The target is a DNA-binding protein from Enterobacteriaceae, or possibly one domain of it: MLRQSDINQAFRESILRNSKGYQYLHTRDFVSSLVCRGIHLSYSEANRWIERYQSCFADKTPDHTENRLWILRNMGRVM

The starting binder is a nanobody of 124 residues: DVQLVESGGGLVQPGGSLRLSCAASGFTDSTLAMGWFRQAPGKEREFIGAIHRSGISTFYAVSEKGRFTISRDNSKNTLYLQMNSLRPEDTAVYYCAAYVASSGVRSREGYKYWGQGTLVTVSS

The site on the target combines helical residues (Glu13, Arg28, Asp29, Val31, Ser32, Ser33, Val35, Cys36, Arg37, Tyr43 and Glu45) with loop residues (Gly38, His40, Leu41 and Ser42). Numbering runs sequentially along each chain and follows no antibody scheme. However plausible they seem, all structures and binding effects here are computed, not measured.

Each variant is made from, and compared with, the best design so far, called the reference. Mutations are always in the nanobody, whose binding loops are CDR1, CDR2 and CDR3, and they carry forward only when a variant becomes the reference.

If the binder carries p.Ser103Arg, does its predicted binding get stronger? This CDR3 serine has no assignable contacts, because the starting design cannot be placed reliably on the target.

Result: No, predicted binding stays about the same. The placement is still uncertain, so adding a long, positive side chain here seems to provide no anchor.

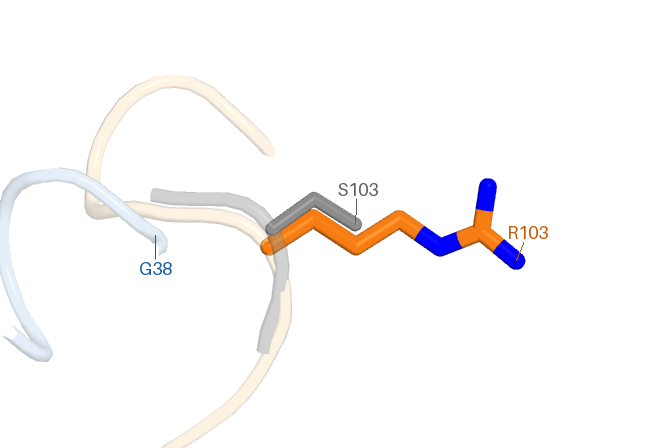
Close-up of p.Ser103Arg with target Gly38, showing the old side chain in gray, the new one in orange and the target in blue. Here and below, any dashes link polar atoms that lie close in one sampled model; some don't hold up in repeat predictions, and the text doesn't count them.

With p.Ser103Gly, which removes the same serine's side chain, is the binder expected to hold the target more firmly?

Result: No, it is expected to hold about as firmly as before. Glycine allows a loop more freedom, but no clear binding arrangement emerges.

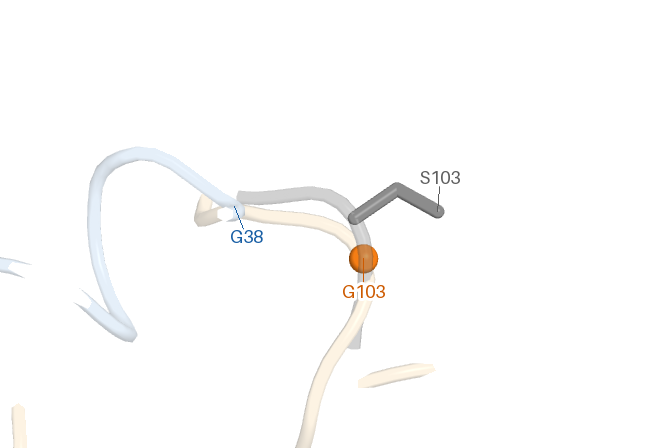
Close-up of p.Ser103Gly with target Gly38.

Is it true that p.Phe59Tyr + p.Ser103Gly + p.Gly110Ala leaves predicted binding unaffected? Phe59 lies in CDR2 and the others in CDR3, all without defined partners.

Result: No, predicted binding drops. The glycine mutation makes little difference alone, which casts suspicion on the added hydroxyl at 59 or methyl at 110. Without a trustworthy complex, contacts cannot explain the loss.

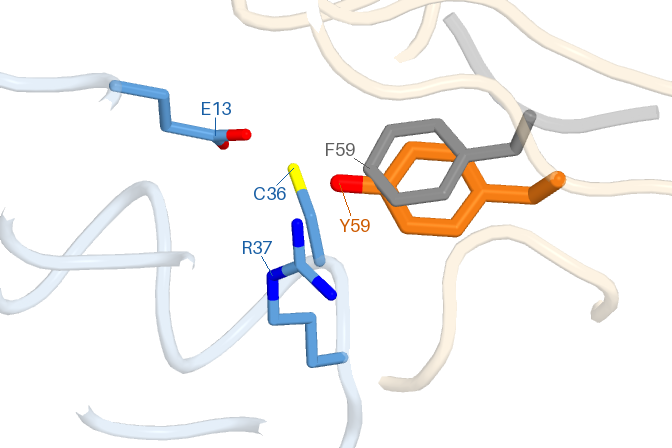
Close-up of p.Phe59Tyr with target Glu13, Cys36 and Arg37.

Is p.Arg53Gln + p.Ala101Met + p.Arg106Pro a predicted upgrade over the reference? Arg53 sits in CDR2, and Ala101 and Arg106 in CDR3, again with no assignable contacts.

Result: Yes, it is a large predicted upgrade and becomes the reference. The binder now takes a defined position: Gln53 hydrogen-bonds to target Asp29, Met101 rests against target Tyr43, and Pro106 meets target His40 and Leu41. Methionine suits an aromatic neighbour, and proline may stiffen CDR3 while offering a nonpolar surface, but this variant cannot divide the credit among the three.

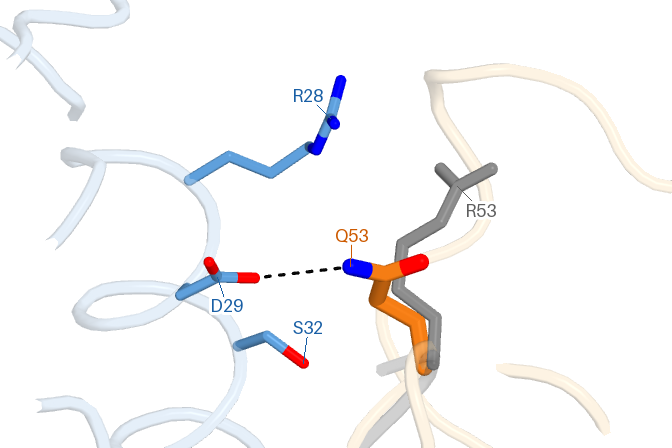
Close-up of p.Arg53Gln with target Arg28, Asp29 and Ser32, the old binder overlaid on the new pose.

If the binder carries p.Leu32Asp + p.Gly104Thr + p.Ser107Gly, does its modelled binding get stronger? In CDR1, Leu32 lies against target Arg28 and Ser32, with a backbone hydrogen bond to the latter. In CDR3, Gly104 has no consistent partner and Ser107 grazes target His40.

Result: No, modelled binding weakens sharply, and the binder's position becomes uncertain. Putting a charge in place of a packed leucine is a likely cause, though exchanging glycines could also reshape CDR3.

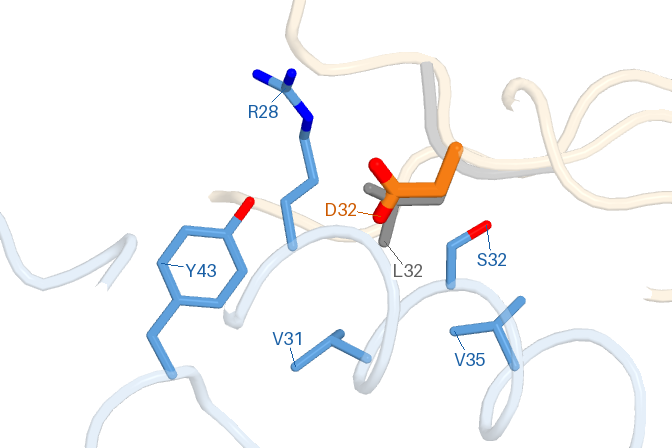
Close-up of p.Leu32Asp, overlaid on the earlier pose, with target Arg28, Val31, Ser32, Val35 and Tyr43.

With p.Arg108Phe, is the binder expected to hold on more firmly? Arg108, in CDR3, only brushes target His40.

Result: No, the expected hold is less firm. Phe108 finds no lasting contact with the target, perhaps because its ring cannot reach as far as arginine does.

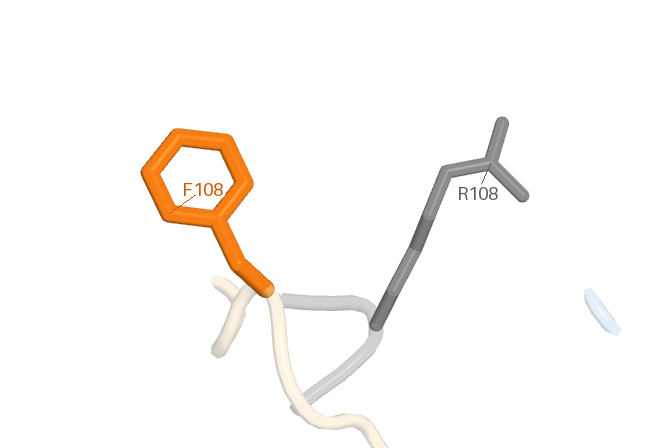
Close-up of p.Arg108Phe, the old binder overlaid on the new pose, with no target residue near enough to draw.

Is it true that p.Pro106Glu leaves computed binding unaffected? This CDR3 proline sits against target His40 and Leu41.

Result: No, computed binding drops. Glu106 has no steady partner, and although binder Ser103 now meets target Tyr43, binder Ile56 and Ser57 lose their packing against target Ser14 and Glu13, respectively. A compact nonpolar ring apparently suits this patch better than a flexible, charged chain, and may help orient the whole binder.

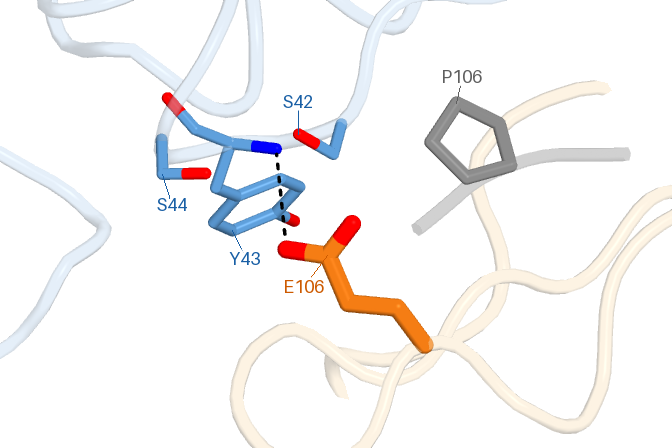
Close-up of p.Pro106Glu with target Ser42, Tyr43 and Ser44, the old binder overlaid on the new pose.

Is p.Ile56Leu an upgrade for predicted binding? Ile56, in CDR2, touches target Ser14 and Leu16.

Result: No, the prediction is a sideways move, and isoleucine stays. Leu56 keeps the nonpolar contact with target Leu16 and gives up Ser14, suggesting that the serine contact matters little.

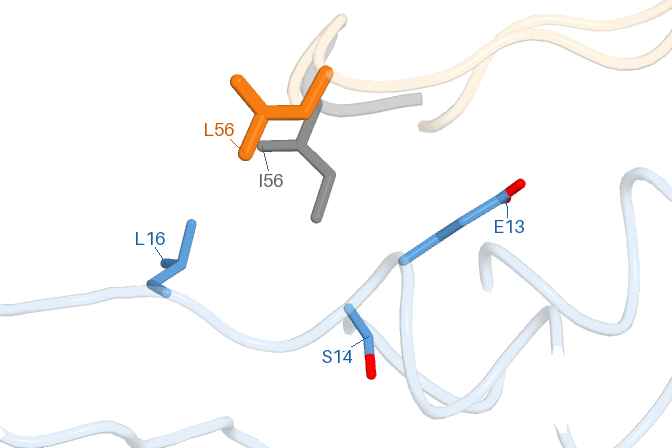
Close-up of p.Ile56Leu with target Glu13, Ser14 and Leu16.

If the binder carries p.Met101Leu, changing the CDR3 residue that leans on target Tyr43, does predicted binding get stronger?

Result: No, predicted binding is about the same, and methionine stays. Leu101 also lies against the tyrosine, so either hydrophobic side chain seems adequate. Binder Gln53 loses its hydrogen bond to target Asp29 at no evident cost.

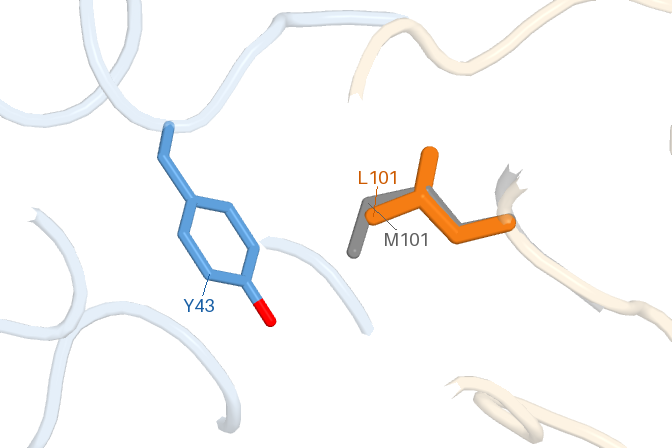
Close-up of p.Met101Leu with target Tyr43.

With p.Arg108Trp, replacing the CDR3 arginine that skims target His40, is the binder expected to hold on more firmly?

Result: Yes, a firmer hold is expected, and this variant becomes the reference. Trp108 packs against target Gly38 and His40, although the bond from binder Gln53 to target Asp29 and the packing of binder Ser57 on target Glu13 disappear. Given the loss with phenylalanine, aromatic character alone seems insufficient. Tryptophan's larger double ring probably reaches a surface that the single ring misses.

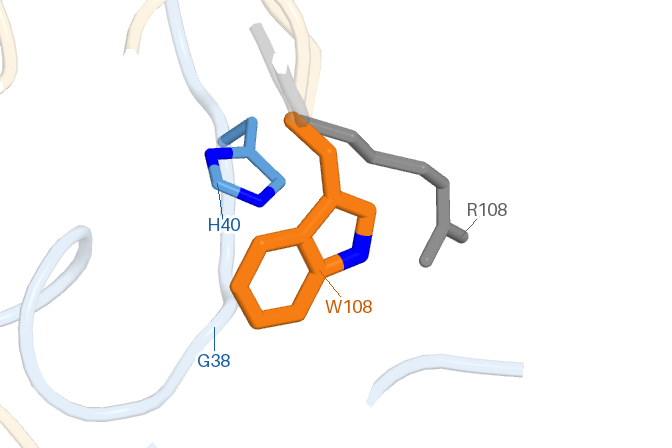
Close-up of p.Arg108Trp with target Gly38 and His40.

Is it true that p.Gln53Glu + p.Ser57His + p.Phe59Gln, all in CDR2, leaves predicted binding unaffected? In the current reference, Gln53 hydrogen-bonds to target Arg28 and Ser57 to target Glu13, while Phe59 covers target Cys36 and Arg37.

Result: No, predicted binding drops steeply. Glu53 hardly reaches target Arg28 despite their opposite charges. His57 packs against target Glu13 and bonds to its backbone, Gln59 keeps phenylalanine's neighbours, and binder His52 gains a hydrogen bond to the backbone of target Ser33. The contacts do not readily explain so large a loss. The missing bond at 53 or the missing ring at 59 may contribute, but neither is tested alone.

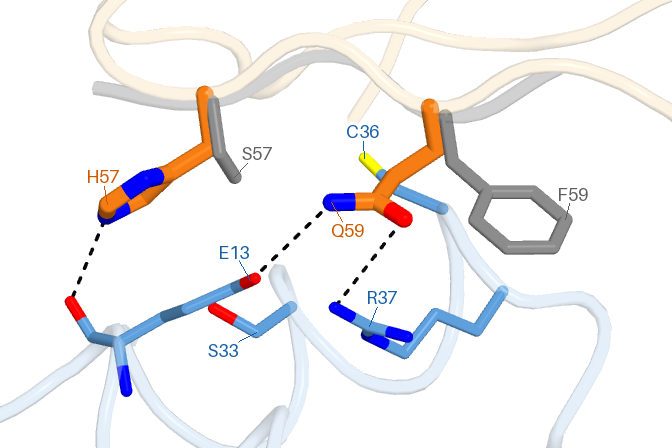
Close-up of p.Phe59Gln + p.Ser57His with target Glu13, Ser33, Cys36 and Arg37.

Is p.Leu32Tyr a predicted upgrade over the reference? This CDR1 leucine nestles against target Arg28 and Ser32 and makes a backbone hydrogen bond to that serine.

Result: No, it is a large predicted downgrade, with no reliable placement on the target. Tyrosine may be too bulky so close to the helix. Together with the earlier variant containing aspartate, this suggests a preference for a medium-sized nonpolar residue.

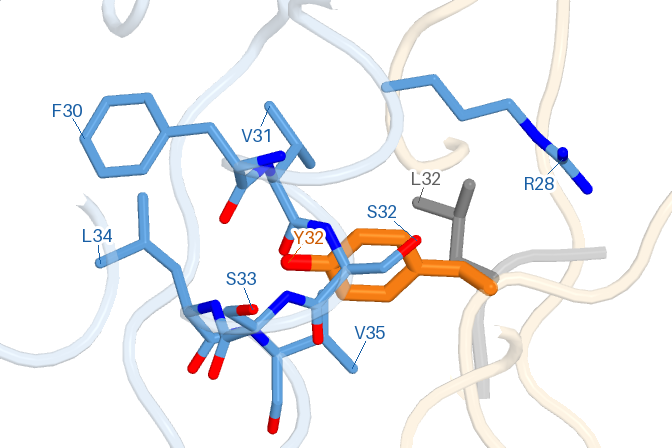
Close-up of p.Leu32Tyr, overlaid on the earlier pose, with target Arg28 and Phe30 through Val35.

If the binder carries p.Thr31Trp, does its modelled binding get stronger? Thr31, in CDR1, makes a backbone hydrogen bond to target Arg28.

Result: No, modelled binding weakens greatly, and the complex is no longer well defined. A backbone bond needs no particular side chain, so the likely problem is that tryptophan's bulk crowds the interface or distorts the loop.

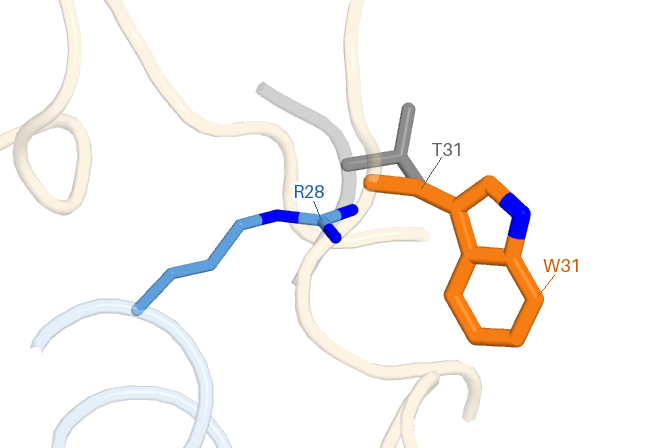
Close-up of p.Thr31Trp, overlaid on the earlier pose, with target Arg28.

With p.Gln53Arg, which restores the starting CDR2 residue, is the binder expected to hold on more firmly? Gln53 hydrogen-bonds to target Arg28.

Result: Yes, the expected hold is firmer, and this variant becomes the reference. Arg53 lies along target Arg28 and Ser32 and makes a backbone hydrogen bond to the serine. These contacts seem to outweigh the cost of bringing two positive charges together. The earlier triple mutation therefore probably owes its gain to its CDR3 changes.

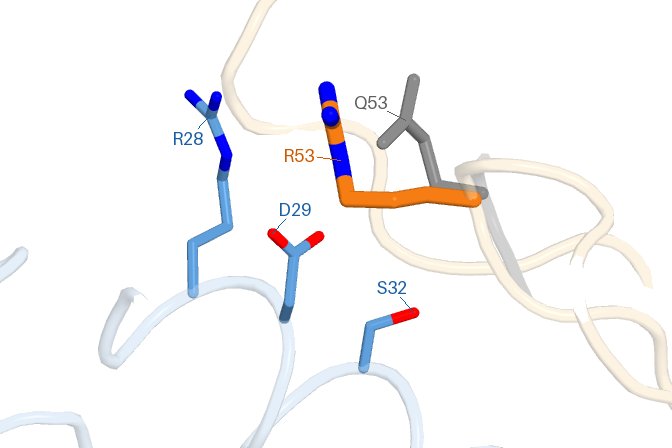
Close-up of p.Gln53Arg with target Arg28, Asp29 and Ser32.

Is it true that p.Arg53Leu leaves computed binding unaffected? It replaces the arginine now resting on target Arg28 and Ser32.

Result: No, computed binding falls sharply, and the binder has no dependable position. Hydrophobic bulk alone appears inadequate here. Leucine is shorter and branched, and lacks the polar tip that arginine and glutamine both bring to this polar surface.

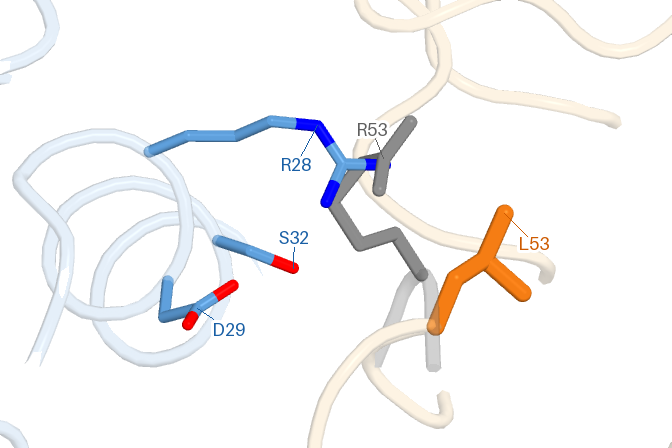
Close-up of p.Arg53Leu with target Arg28, Asp29 and Ser32.

Is p.His52Gln an upgrade for predicted binding? His52, in CDR2, hydrogen-bonds to the backbone of target Asp29 and fits against target Asp29, Ser32 and Ser33.

Result: No, it is a large predicted downgrade. Gln52 keeps the hydrogen bond and the serine contacts but no longer packs against target Asp29, while binder Ser57 gains packing on target Glu13. The flat, rigid histidine ring seems to supply a fit that the bond alone cannot.

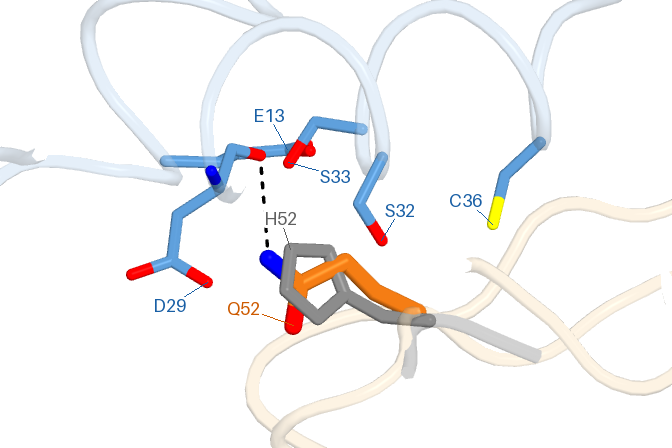
Close-up of p.His52Gln with target Glu13, Asp29, Ser32, Ser33 and Cys36.

If the binder carries p.His52Thr, replacing the same histidine beside target Asp29, Ser32 and Ser33, does predicted binding get stronger?

Result: No, predicted binding is much weaker. Thr52 touches target Ser32, Ser33 and Cys36 but loses both packing and hydrogen bonding with target Asp29. Binder Arg53 also stops packing against target Ser32. Threonine is probably too short to fill the histidine's place.

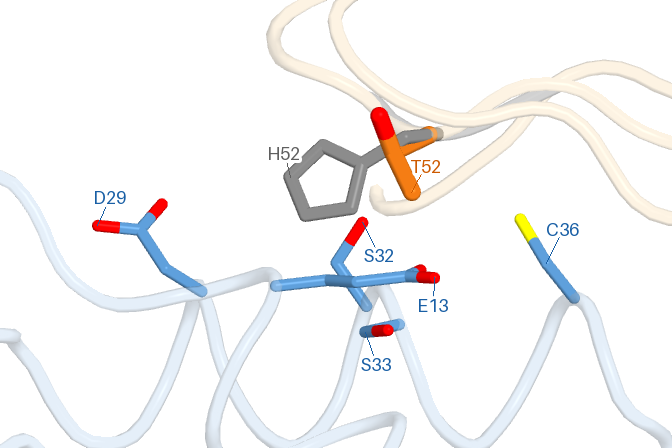
Close-up of p.His52Thr with target Glu13, Asp29, Ser32, Ser33 and Cys36.

The best design overall is the starting nanobody with p.Ala101Met + p.Arg106Pro + p.Arg108Trp: DVQLVESGGGLVQPGGSLRLSCAASGFTDSTLAMGWFRQAPGKEREFIGAIHRSGISTFYAVSEKGRFTISRDNSKNTLYLQMNSLRPEDTAVYYCAAYVMSSGVPSWEGYKYWGQGTLVTVSS

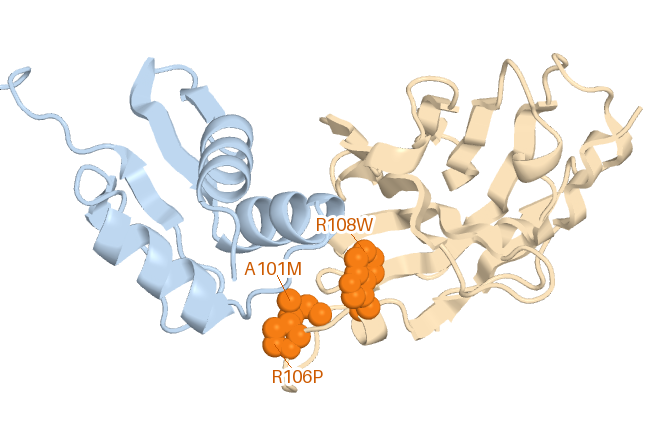
The whole final complex, with the target in pale blue, the binder in pale orange and side chains that differ from the start as orange spheres.

What does this target want from a binder? The final design is predicted to bind far better than the start, with moderate confidence in its interface. In CDR3, the predictions favor nonpolar packing: methionine or leucine at 101 against target Tyr43, proline at 106 against target His40, Leu41 and Ser42, and tryptophan at 108 against target Gly38 and His40.

Around target Arg28, Asp29, Ser32 and Ser33, they favor a binder with medium-sized, nonpolar Leu32, the hydrogen-bonding ring of His52 and the long, polar-tipped Arg53. Binder Ser57 bonds to target Glu13 and binder Phe59 covers target Cys36 and Arg37, though both are varied only in combinations. Untested contacts complete the modelled interface: binder Asp29 forms a salt bridge with target Arg28, binder Ala50 touches target Cys36, and binder Tyr99 meets target Val35 and His40.

The predictions argue against large aromatics at binder positions 31 and 32, glutamine or threonine at 52, leucine at 53, glutamate at 106 and phenylalanine at 108. Overall, they appear to favor close fit and sufficient reach over simple matching of charges.